# Editing a minibinder against ribonuclease VapC

Target, ribonuclease VapC: MKPILLDTDVLSHYLNNESTTVLYAEKYIQEFRQLSISIITHYEVLNGLYYRDARRRLIVFEKFTALHQILPLTLESVEISARIFADLRQTGRPIGHTDTLIAGVAMANGMQLATNNTAHFERIEGLELVNWTK

Starting binder: MPADRAIRILREIAAELRARGDEETARAAERRVEQVRRFRARGLDNFSPSLELLLLGSAGPGDEITADEAERLMSLFERLARRR

In silico complex, binder last:
């Protein structure tokens, strides 16, 4: 199994205890010891939780960040993300900035991306996708 | 942690909470027992330390545990899990 980065939606399913996602996550942790998200996903989750003033979910997320890995943006990951965004824009098939930043982190670290939004990410050549809902 | 051990601890927590008169948190612990049993039935016999996330989160539809109840449950779980 190759290392996997979780996108924001997959992390949300995991934190909501969705059974299939939890089973995949536990199997992954048995091999890799930790789940991994990007700093972009960290921001997106916090943004949503602060907006909703979601005290219990903040406690859960704080525990998650103490147990698991948060990967930074780097010069390399940002350069990959910028190329992805520019290429997709030039071909009239744009995706959002946060998705390209997440993809850049995955690719810079040699990781697959776990996502339920295959339509978004399948446009990105060289990014391997996995689906933790099936 | 073995799923069976997590279940035994959660049942002990429910009993302790009922003895204190905290019926709502005791029921929350019992919902977590059933949640762990469902995962075990799907082949998850051992949990990583991320079990704490599972217990703090929702135990399924209709589970409306408060932040205070989740913290009480988790505090008891951590204490009993350290006991050997």

Every structure and every effect on binding described here was predicted by computer, and none was measured.

## Candidate 1: leucine 51 to serine, leucine 54 to tyrosine

In the starting binder, the first template, Leu51 grazed target Glu26, while Leu54 lay against target Asn17 and Val22, with a backbone hydrogen bond to Asn17. Of template and candidate, the better predicted binder was the template, by far. Tyr54 kept Val22 and hydrogen-bonded to Glu26 but left Asn17, and Ser51 made no lasting contact. Salt bridges to target Arg55 and Lys63 also disappeared, suggesting a disturbance well beyond the edited site.

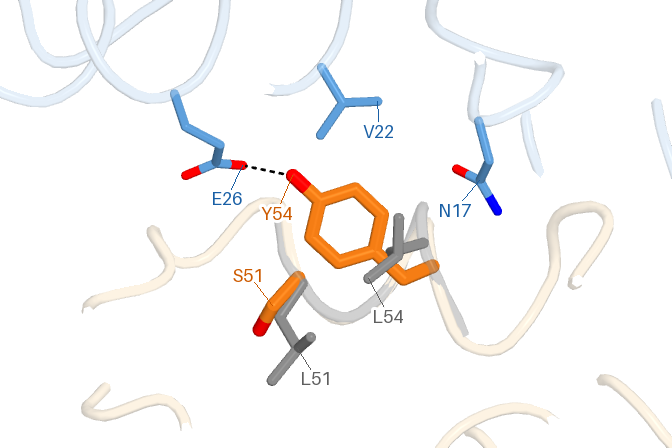
Leucine 54 to tyrosine and leucine 51 to serine, with old side chains gray, new ones orange, and target Asn17, Val22 and Glu26 blue. Only one of the repeated predictions is pictured each time, with dashes for its possible hydrogen bonds; only those that persist from model to model count as bonds in the text.

## Candidate 2: arginine 32 to alanine, serine 48 to threonine, leucine 54 to phenylalanine

Binder Arg32 sat near the similarly charged target Arg56, loop residue Ser48 hydrogen-bonded to target Glu26, and Leu54 met target Asn17 and Val22. Predicted affinity after these edits: greatly reduced. The binder could not be placed reliably, so any crowding by the larger residues at 48 and 54 remained conjecture.

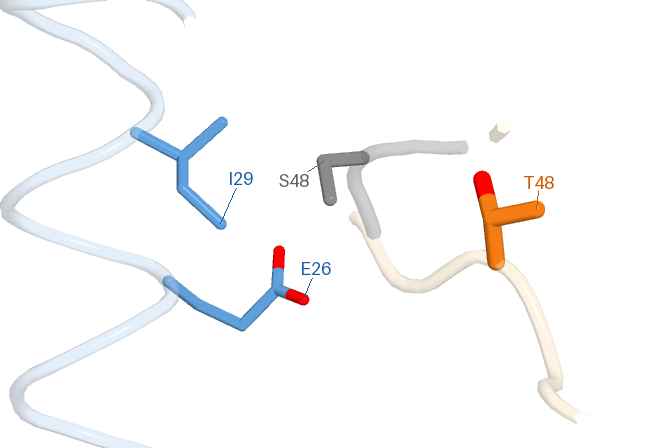
Serine 48 to threonine near target Glu26 and Ile29, with the candidate superimposed on the template's pose.

## Candidate 3: glutamine 35 to leucine, serine 48 to valine, glutamate 52 to proline, glutamate 78 to valine

Binder Gln35 brushed target Asn17, Ser48 bonded to target Glu26, and Glu52 and Glu78 formed salt bridges with target Lys63. My read of the prediction: probably a large loss in affinity. Leu35 settled against Asn17, but Val48 only skimmed Glu26, and both salt bridges vanished. Removing these polar partners probably hurt, and proline may have strained helix 3.

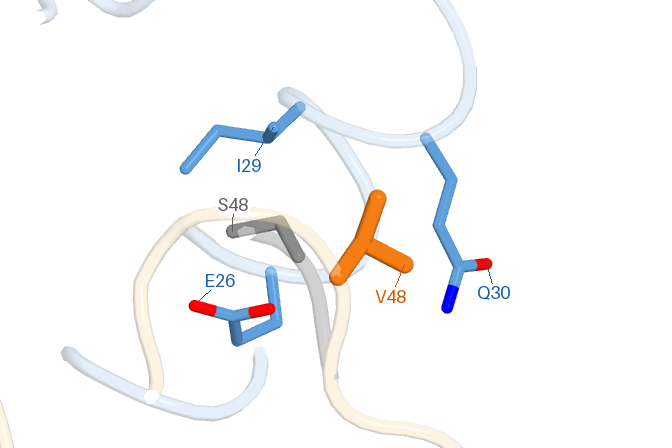
Serine 48 to valine beside target Glu26, Ile29 and Gln30.

## Candidate 4: leucine 53 to aspartate, leucine 56 to lysine, aspartate 68 to glutamate

On binder helix 3, Leu53 nestled among target Tyr14, Val60, Lys63, Phe64 and Leu67, and Leu56 leaned on target Ile59 and Lys63. Binder Asp68 paired with target Arg55. These edits made for a far worse predicted binder. No dependable pose emerged, plausibly because burying charges against a largely nonpolar surface is costly.

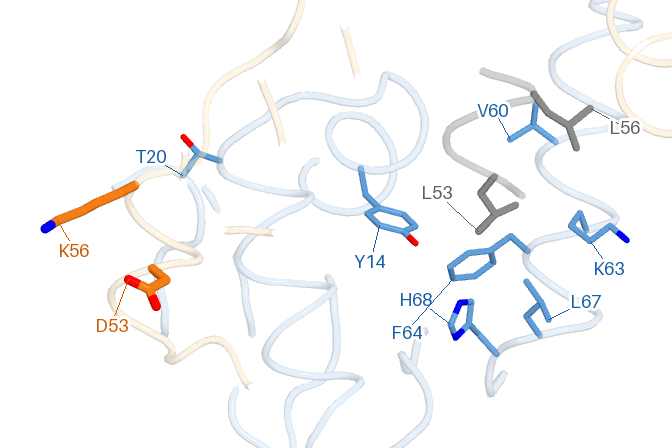
Leucine 53 to aspartate and leucine 56 to lysine, overlaid on the template's pose near target Tyr14, Val60, Lys63 and Phe64.

## Candidate 5: glutamine 35 to asparagine, phenylalanine 39 to tryptophan, phenylalanine 47 to lysine, leucine 53 to aspartate

Binder Gln35 and Phe47 lightly touched target Asn17 and Glu26, respectively. Binder Phe39 covered target Ser19, Val22 and Leu23, and Leu53 occupied the patch around target Phe64. Between the two designs, the template was predicted to bind much better. The candidate's placement was uncertain. Aspartate 53 was again a suspect, though it was never tested alone.

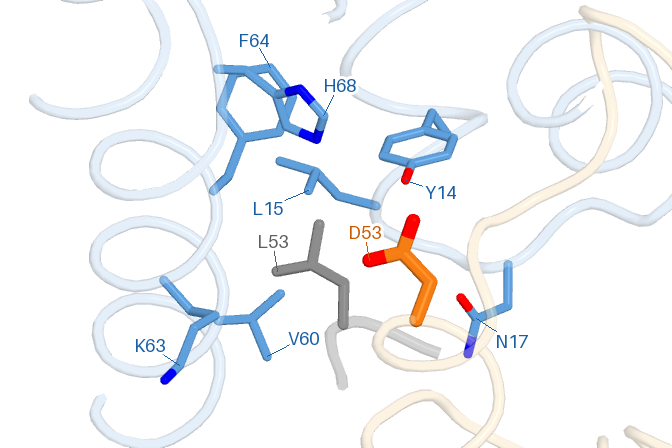
Leucine 53 to aspartate, superimposed on the template's pose near target Tyr14, Val60 and Phe64.

## Candidate 6: serine 50 to lysine, leucine 56 to tyrosine

Binder Ser50 hydrogen-bonded to target His68, while Leu56 touched target Ile59 and Lys63 and made a backbone bond to target Arg56. Modelled affinity afterwards: sharply reduced. Lys50 lay against target Tyr14, Tyr56 scarcely reached target Val60, and the binder shifted, losing its Ser48 bonds to target Glu26. The larger side chains may not have fitted the original arrangement.

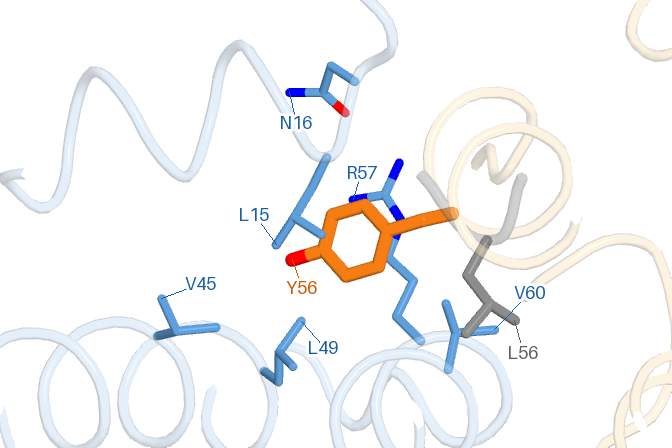
Leucine 56 to tyrosine near target Leu15, Arg57 and Val60, with the template laid onto the new pose.

## Candidate 7: leucine 44 to glutamate, serine 48 to threonine, glutamate 52 to proline

Binder Leu44 rested on target Leu23 and Glu26, Ser48 bonded to that glutamate, and Glu52 paired with target Lys63. I read the prediction as a probable steep loss in affinity. No trustworthy pose was available to explain it. Repulsion between Glu44 and target Glu26 was one possibility, and helix distortion by proline another.

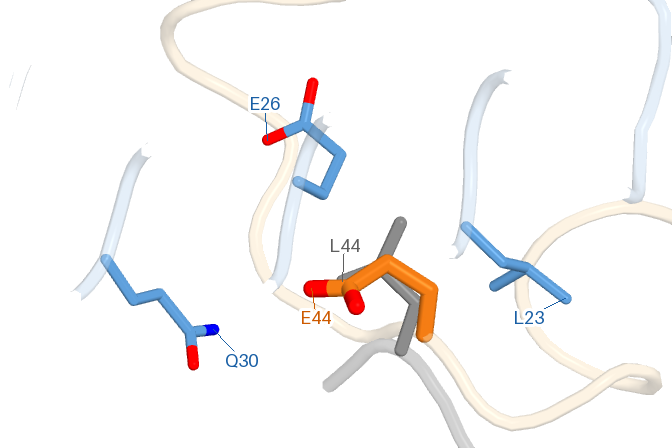
Leucine 44 to glutamate beside target Leu23, Glu26 and Gln30.

## Candidate 8: leucine 55 to isoleucine, glycine 57 to alanine

In binder helix 3, Leu55 had no persistent partner, and Gly57 grazed target Asn17, Arg56 and Val60. The edits made for a better predicted binder, which became the template. Ile55 stayed uninvolved, while Ala57 formed a backbone hydrogen bond to Arg56. Binder Ser50 gained a bond to target Tyr14, and Leu51 closed onto target Val22 and Glu26, although some contacts lapsed, including the Glu52 bridge to target Lys63. Alanine favors helices more than glycine does and may have steadied this segment, but neither edit was isolated.

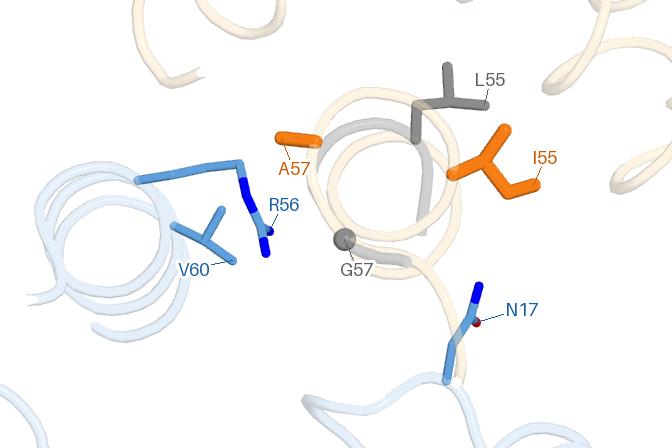
Glycine 57 to alanine and leucine 55 to isoleucine, with target Asn17, Arg56 and Val60.

## Candidate 9: phenylalanine 39 to asparagine, leucine 54 to alanine, methionine 74 to tryptophan

In the new template, Phe39 covered target Asn17, Ser19 and Val22, Leu54 met target Tyr14 and Leu15, and Met74 touched target Lys63. Of the two, the template was by far the stronger predicted binder. The candidate had no clear placement, perhaps because the edits at 39 and 54 removed too much nonpolar surface.

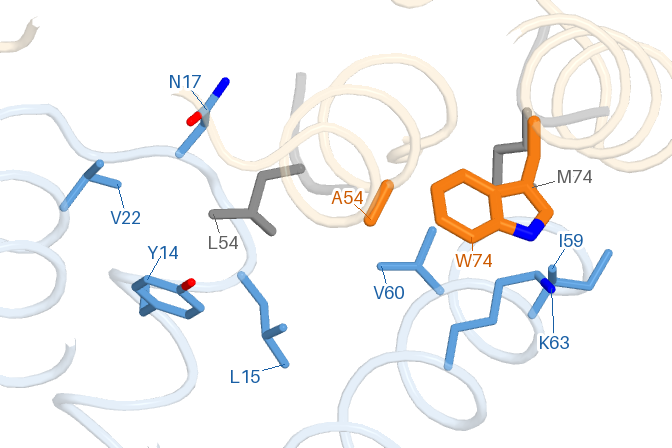
Leucine 54 to alanine and methionine 74 to tryptophan, overlaid on the template's pose near target Tyr14, Leu15 and Lys63.

## Candidate 10: alanine 59 to leucine, alanine 67 to glutamate, alanine 70 to aspartate

Binder Ala59 brushed target Asn16. On helix 4, Ala67 sat against target Arg55 and Arg56, and Ala70 against the latter. Expected affinity after the edits: much lower. The new residues only skimmed those arginines, and binder Ile65 and Asp68 lost their bonds to them. Despite the complementary charges, the acids may have prevented the close approach that alanine allowed.

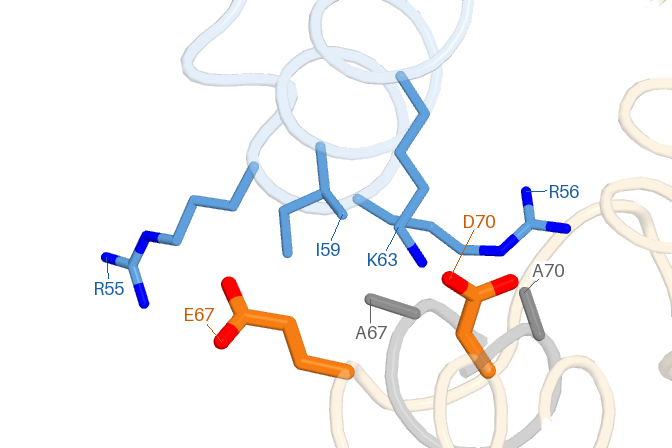
Alanine 67 to glutamate and alanine 70 to aspartate near target Arg55 and Arg56.

## Candidate 11: phenylalanine 39 to arginine, serine 50 to threonine, leucine 51 to proline, alanine 67 to proline

Binder Phe39 and Leu51 both met target Val22, Ser50 bonded to target Tyr14 and His68, and Ala67 adjoined target Arg55 and Arg56. My read: probably a large drop in modelled affinity. The pose was too uncertain to assign contacts. Proline lacks the backbone hydrogen-bond donor that helices rely on and may have disrupted helices 3 and 4.

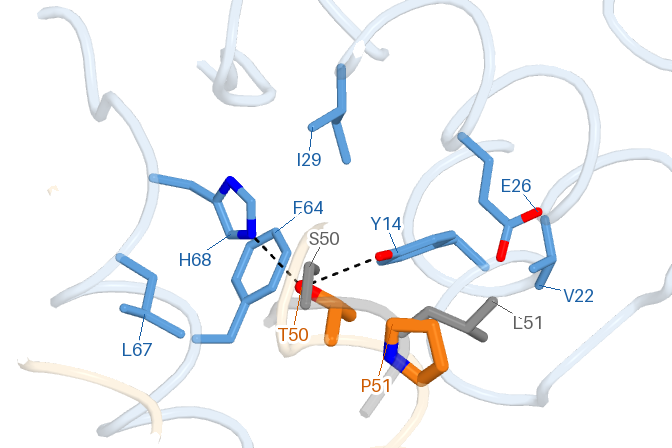
Serine 50 to threonine and leucine 51 to proline near target Tyr14, Val22, Glu26 and His68.

## Candidate 12: leucine 54 to threonine, serine 58 to glutamine, alanine 59 to glycine

Binder Leu54 lay on target Tyr14 and Leu15, Ser58 bonded to that leucine's backbone, and Ala59 grazed target Asn16. Of template and candidate, the better predicted binder was the candidate, and its edits were carried forward. Thr54 kept Leu15 and added side-chain and backbone hydrogen bonds with target Asn17. Gln58 bonded to target Asn16 and Arg56, and Gly59 made a backbone bond to Asn17. Together they probably suited this polar stretch better, with glutamine long enough to link separate target segments.

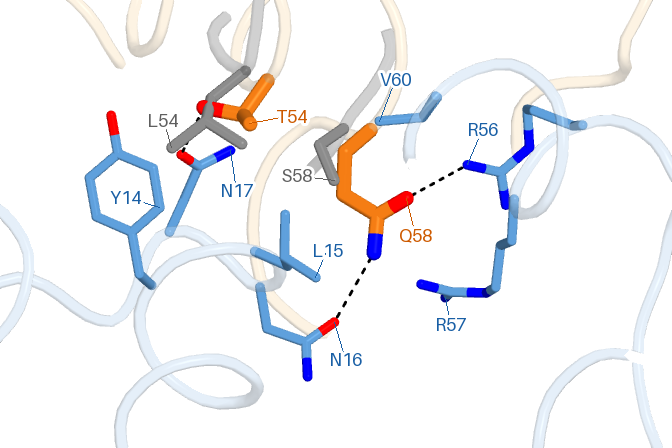
Leucine 54 to threonine and serine 58 to glutamine among target Leu15, Asn16, Asn17 and Arg56.

## Candidate 13: alanine 6 to valine, isoleucine 13 to valine, aspartate 68 to glutamate, methionine 74 to leucine

Binder Ala6 and Ile13, on helix 1, had no stable target contact, nor by now did Asp68. Binder Met74 leaned on target Lys63. Computed affinity after the edits: improved, making this the template. Glu68 formed a salt bridge with target Arg55, Leu74 kept Lys63, and binder Gln58 gained a backbone bond to target Arg56. Glutamate's extra reach was a plausible reason, although the valines, still off the interface, could have acted through the fold.

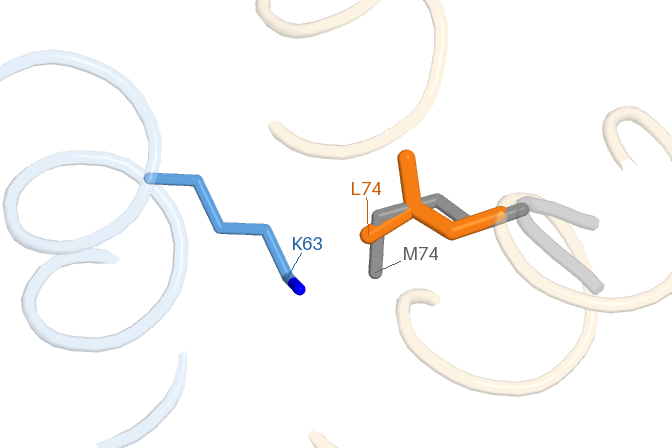
Methionine 74 to leucine beside target Lys63.

## Candidate 14: asparagine 46 to glutamine, isoleucine 65 to alanine, arginine 83 to glutamine

Binder Asn46 skimmed target Glu26, loop residue Ile65 held target Arg56 through packing and a backbone bond, and Arg83 had no regular partner. These edits made for a worse predicted binder. The glutamines contributed little contact, Ala65 released Arg56, and binder Glu68 lost its bridge to target Arg55. Isoleucine's bulk may have helped position the loop.

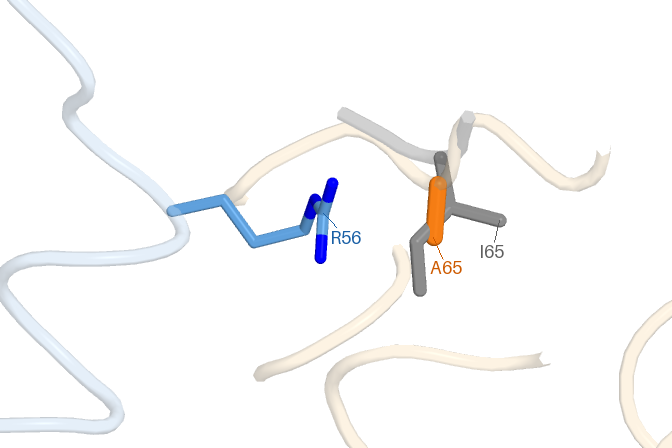
Isoleucine 65 to alanine beside target Arg56.

## Candidate 15: arginine 42 to tyrosine, glutamate 64 to glutamine, isoleucine 65 to alanine, leucine 74 to proline

Binder Arg42 hydrogen-bonded to target Ser19 and touched Leu23, Glu64 and Ile65 held target Arg56, and Leu74 met target Lys63. Of the two designs, the template had much the higher predicted affinity. Tyr42 kept both neighbors without the hydrogen bond, Gln64 lost the salt bridge to Arg56, and Pro74 disengaged. Ala65 retained its contacts here, so the missing charge or a proline-distorted helix 4 may have mattered more.

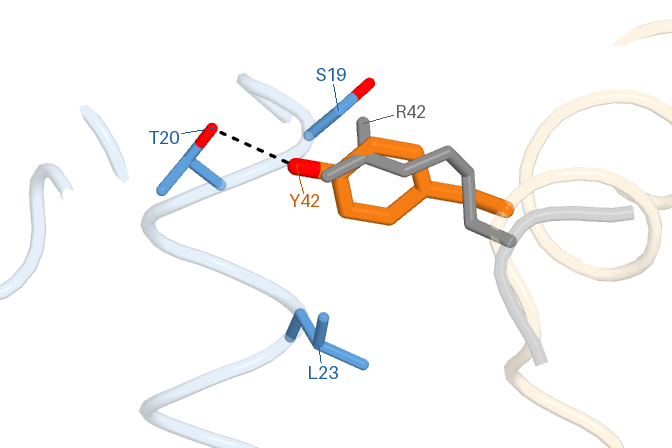
Arginine 42 to tyrosine near target Ser19, Thr20 and Leu23.

## Candidate 16: glutamine 35 to phenylalanine, asparagine 46 to serine, leucine 53 to phenylalanine, alanine 67 to arginine

Binder Gln35 and Asn46 were peripheral, Leu53 rested on target Lys63 and Phe64, and Ala67 on target Arg55 and Arg56. My reading of the prediction: probably a major loss in affinity. Phe35 and Ser46 made little or no contact. Phe53 traded Phe64 for target Ile59 and Val60, Arg67 exchanged Arg55 for Ile59, and binder Glu68 lost its salt bridge. Added bulk, or positive charge beside the target's arginines, may have spoiled the fit.

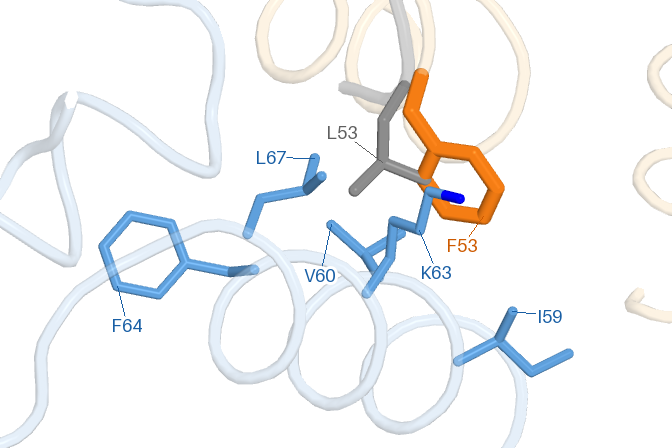
Leucine 53 to phenylalanine among target Ile59, Val60, Lys63 and Phe64.

## Candidate 17: isoleucine 65 to alanine, arginine 84 to glutamine

Binder Ile65 held target Arg56, while terminal Arg84 had no consistent contact. The pair of edits made for a far worse predicted binder. Ala65 only brushed Arg56, Gln84 stayed free, and the binder moved, taking its Phe39 off target Asn17 and Ser19 while forming new contacts elsewhere. Every candidate carrying Ala65 had fallen behind, suggesting that isoleucine supported the interface, though the edit was never made alone.

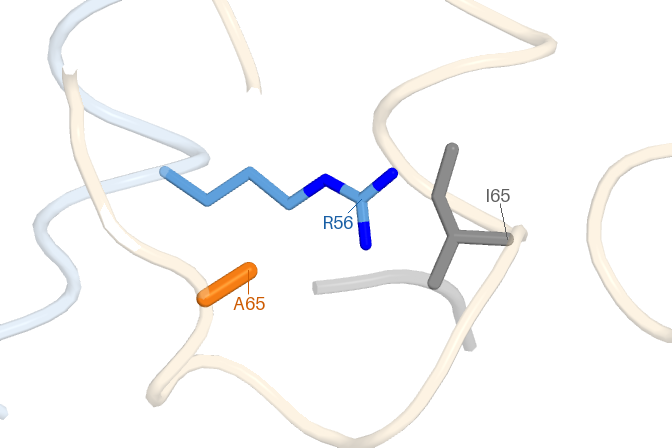
Isoleucine 65 to alanine near target Arg56, with the template superimposed on the new pose.

## The resulting design

The best design was candidate 13, which included the edits of candidates 8 and 12 and was predicted to bind far better than the start.

Final binder: MPADRVIRILREVAAELRARGDEETARAAERRVEQVRRFRARGLDNFSPSLELTILAQGGPGDEITAEEAERLLSLFERLARRR

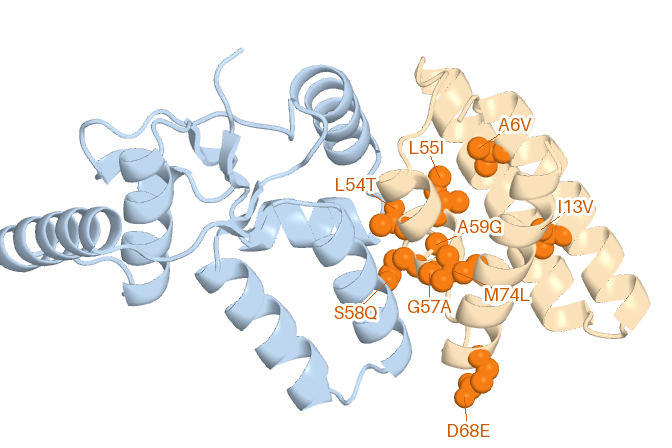
The final complex, with the target pale blue, the binder pale orange and side chains that differ from the start as orange spheres.

The predictions favored a binder centered on helix 3, with leucines at 51 and 53 against target Val22 and Phe64, flanked by nonpolar Phe39 and Leu44. Around these they favored hydrogen-bonding residues: Arg42 for target Ser19, Ser48 for target Glu26, Ser50 for target Tyr14 and His68, Thr54 and the Gly59 backbone for target Asn17, and Gln58 for target Asn16 and Arg56.

Facing target Arg55 and Arg56, the preferred binder had small alanines at 57, 67 and 70, a bulky isoleucine at 65, and glutamates at 64 and 68. Although edits always came in groups, the predictions argued against charge at 53, 67 or 70, aromatic rings at 53, 54 or 56, alanine at 65, and prolines within helices 3 and 4.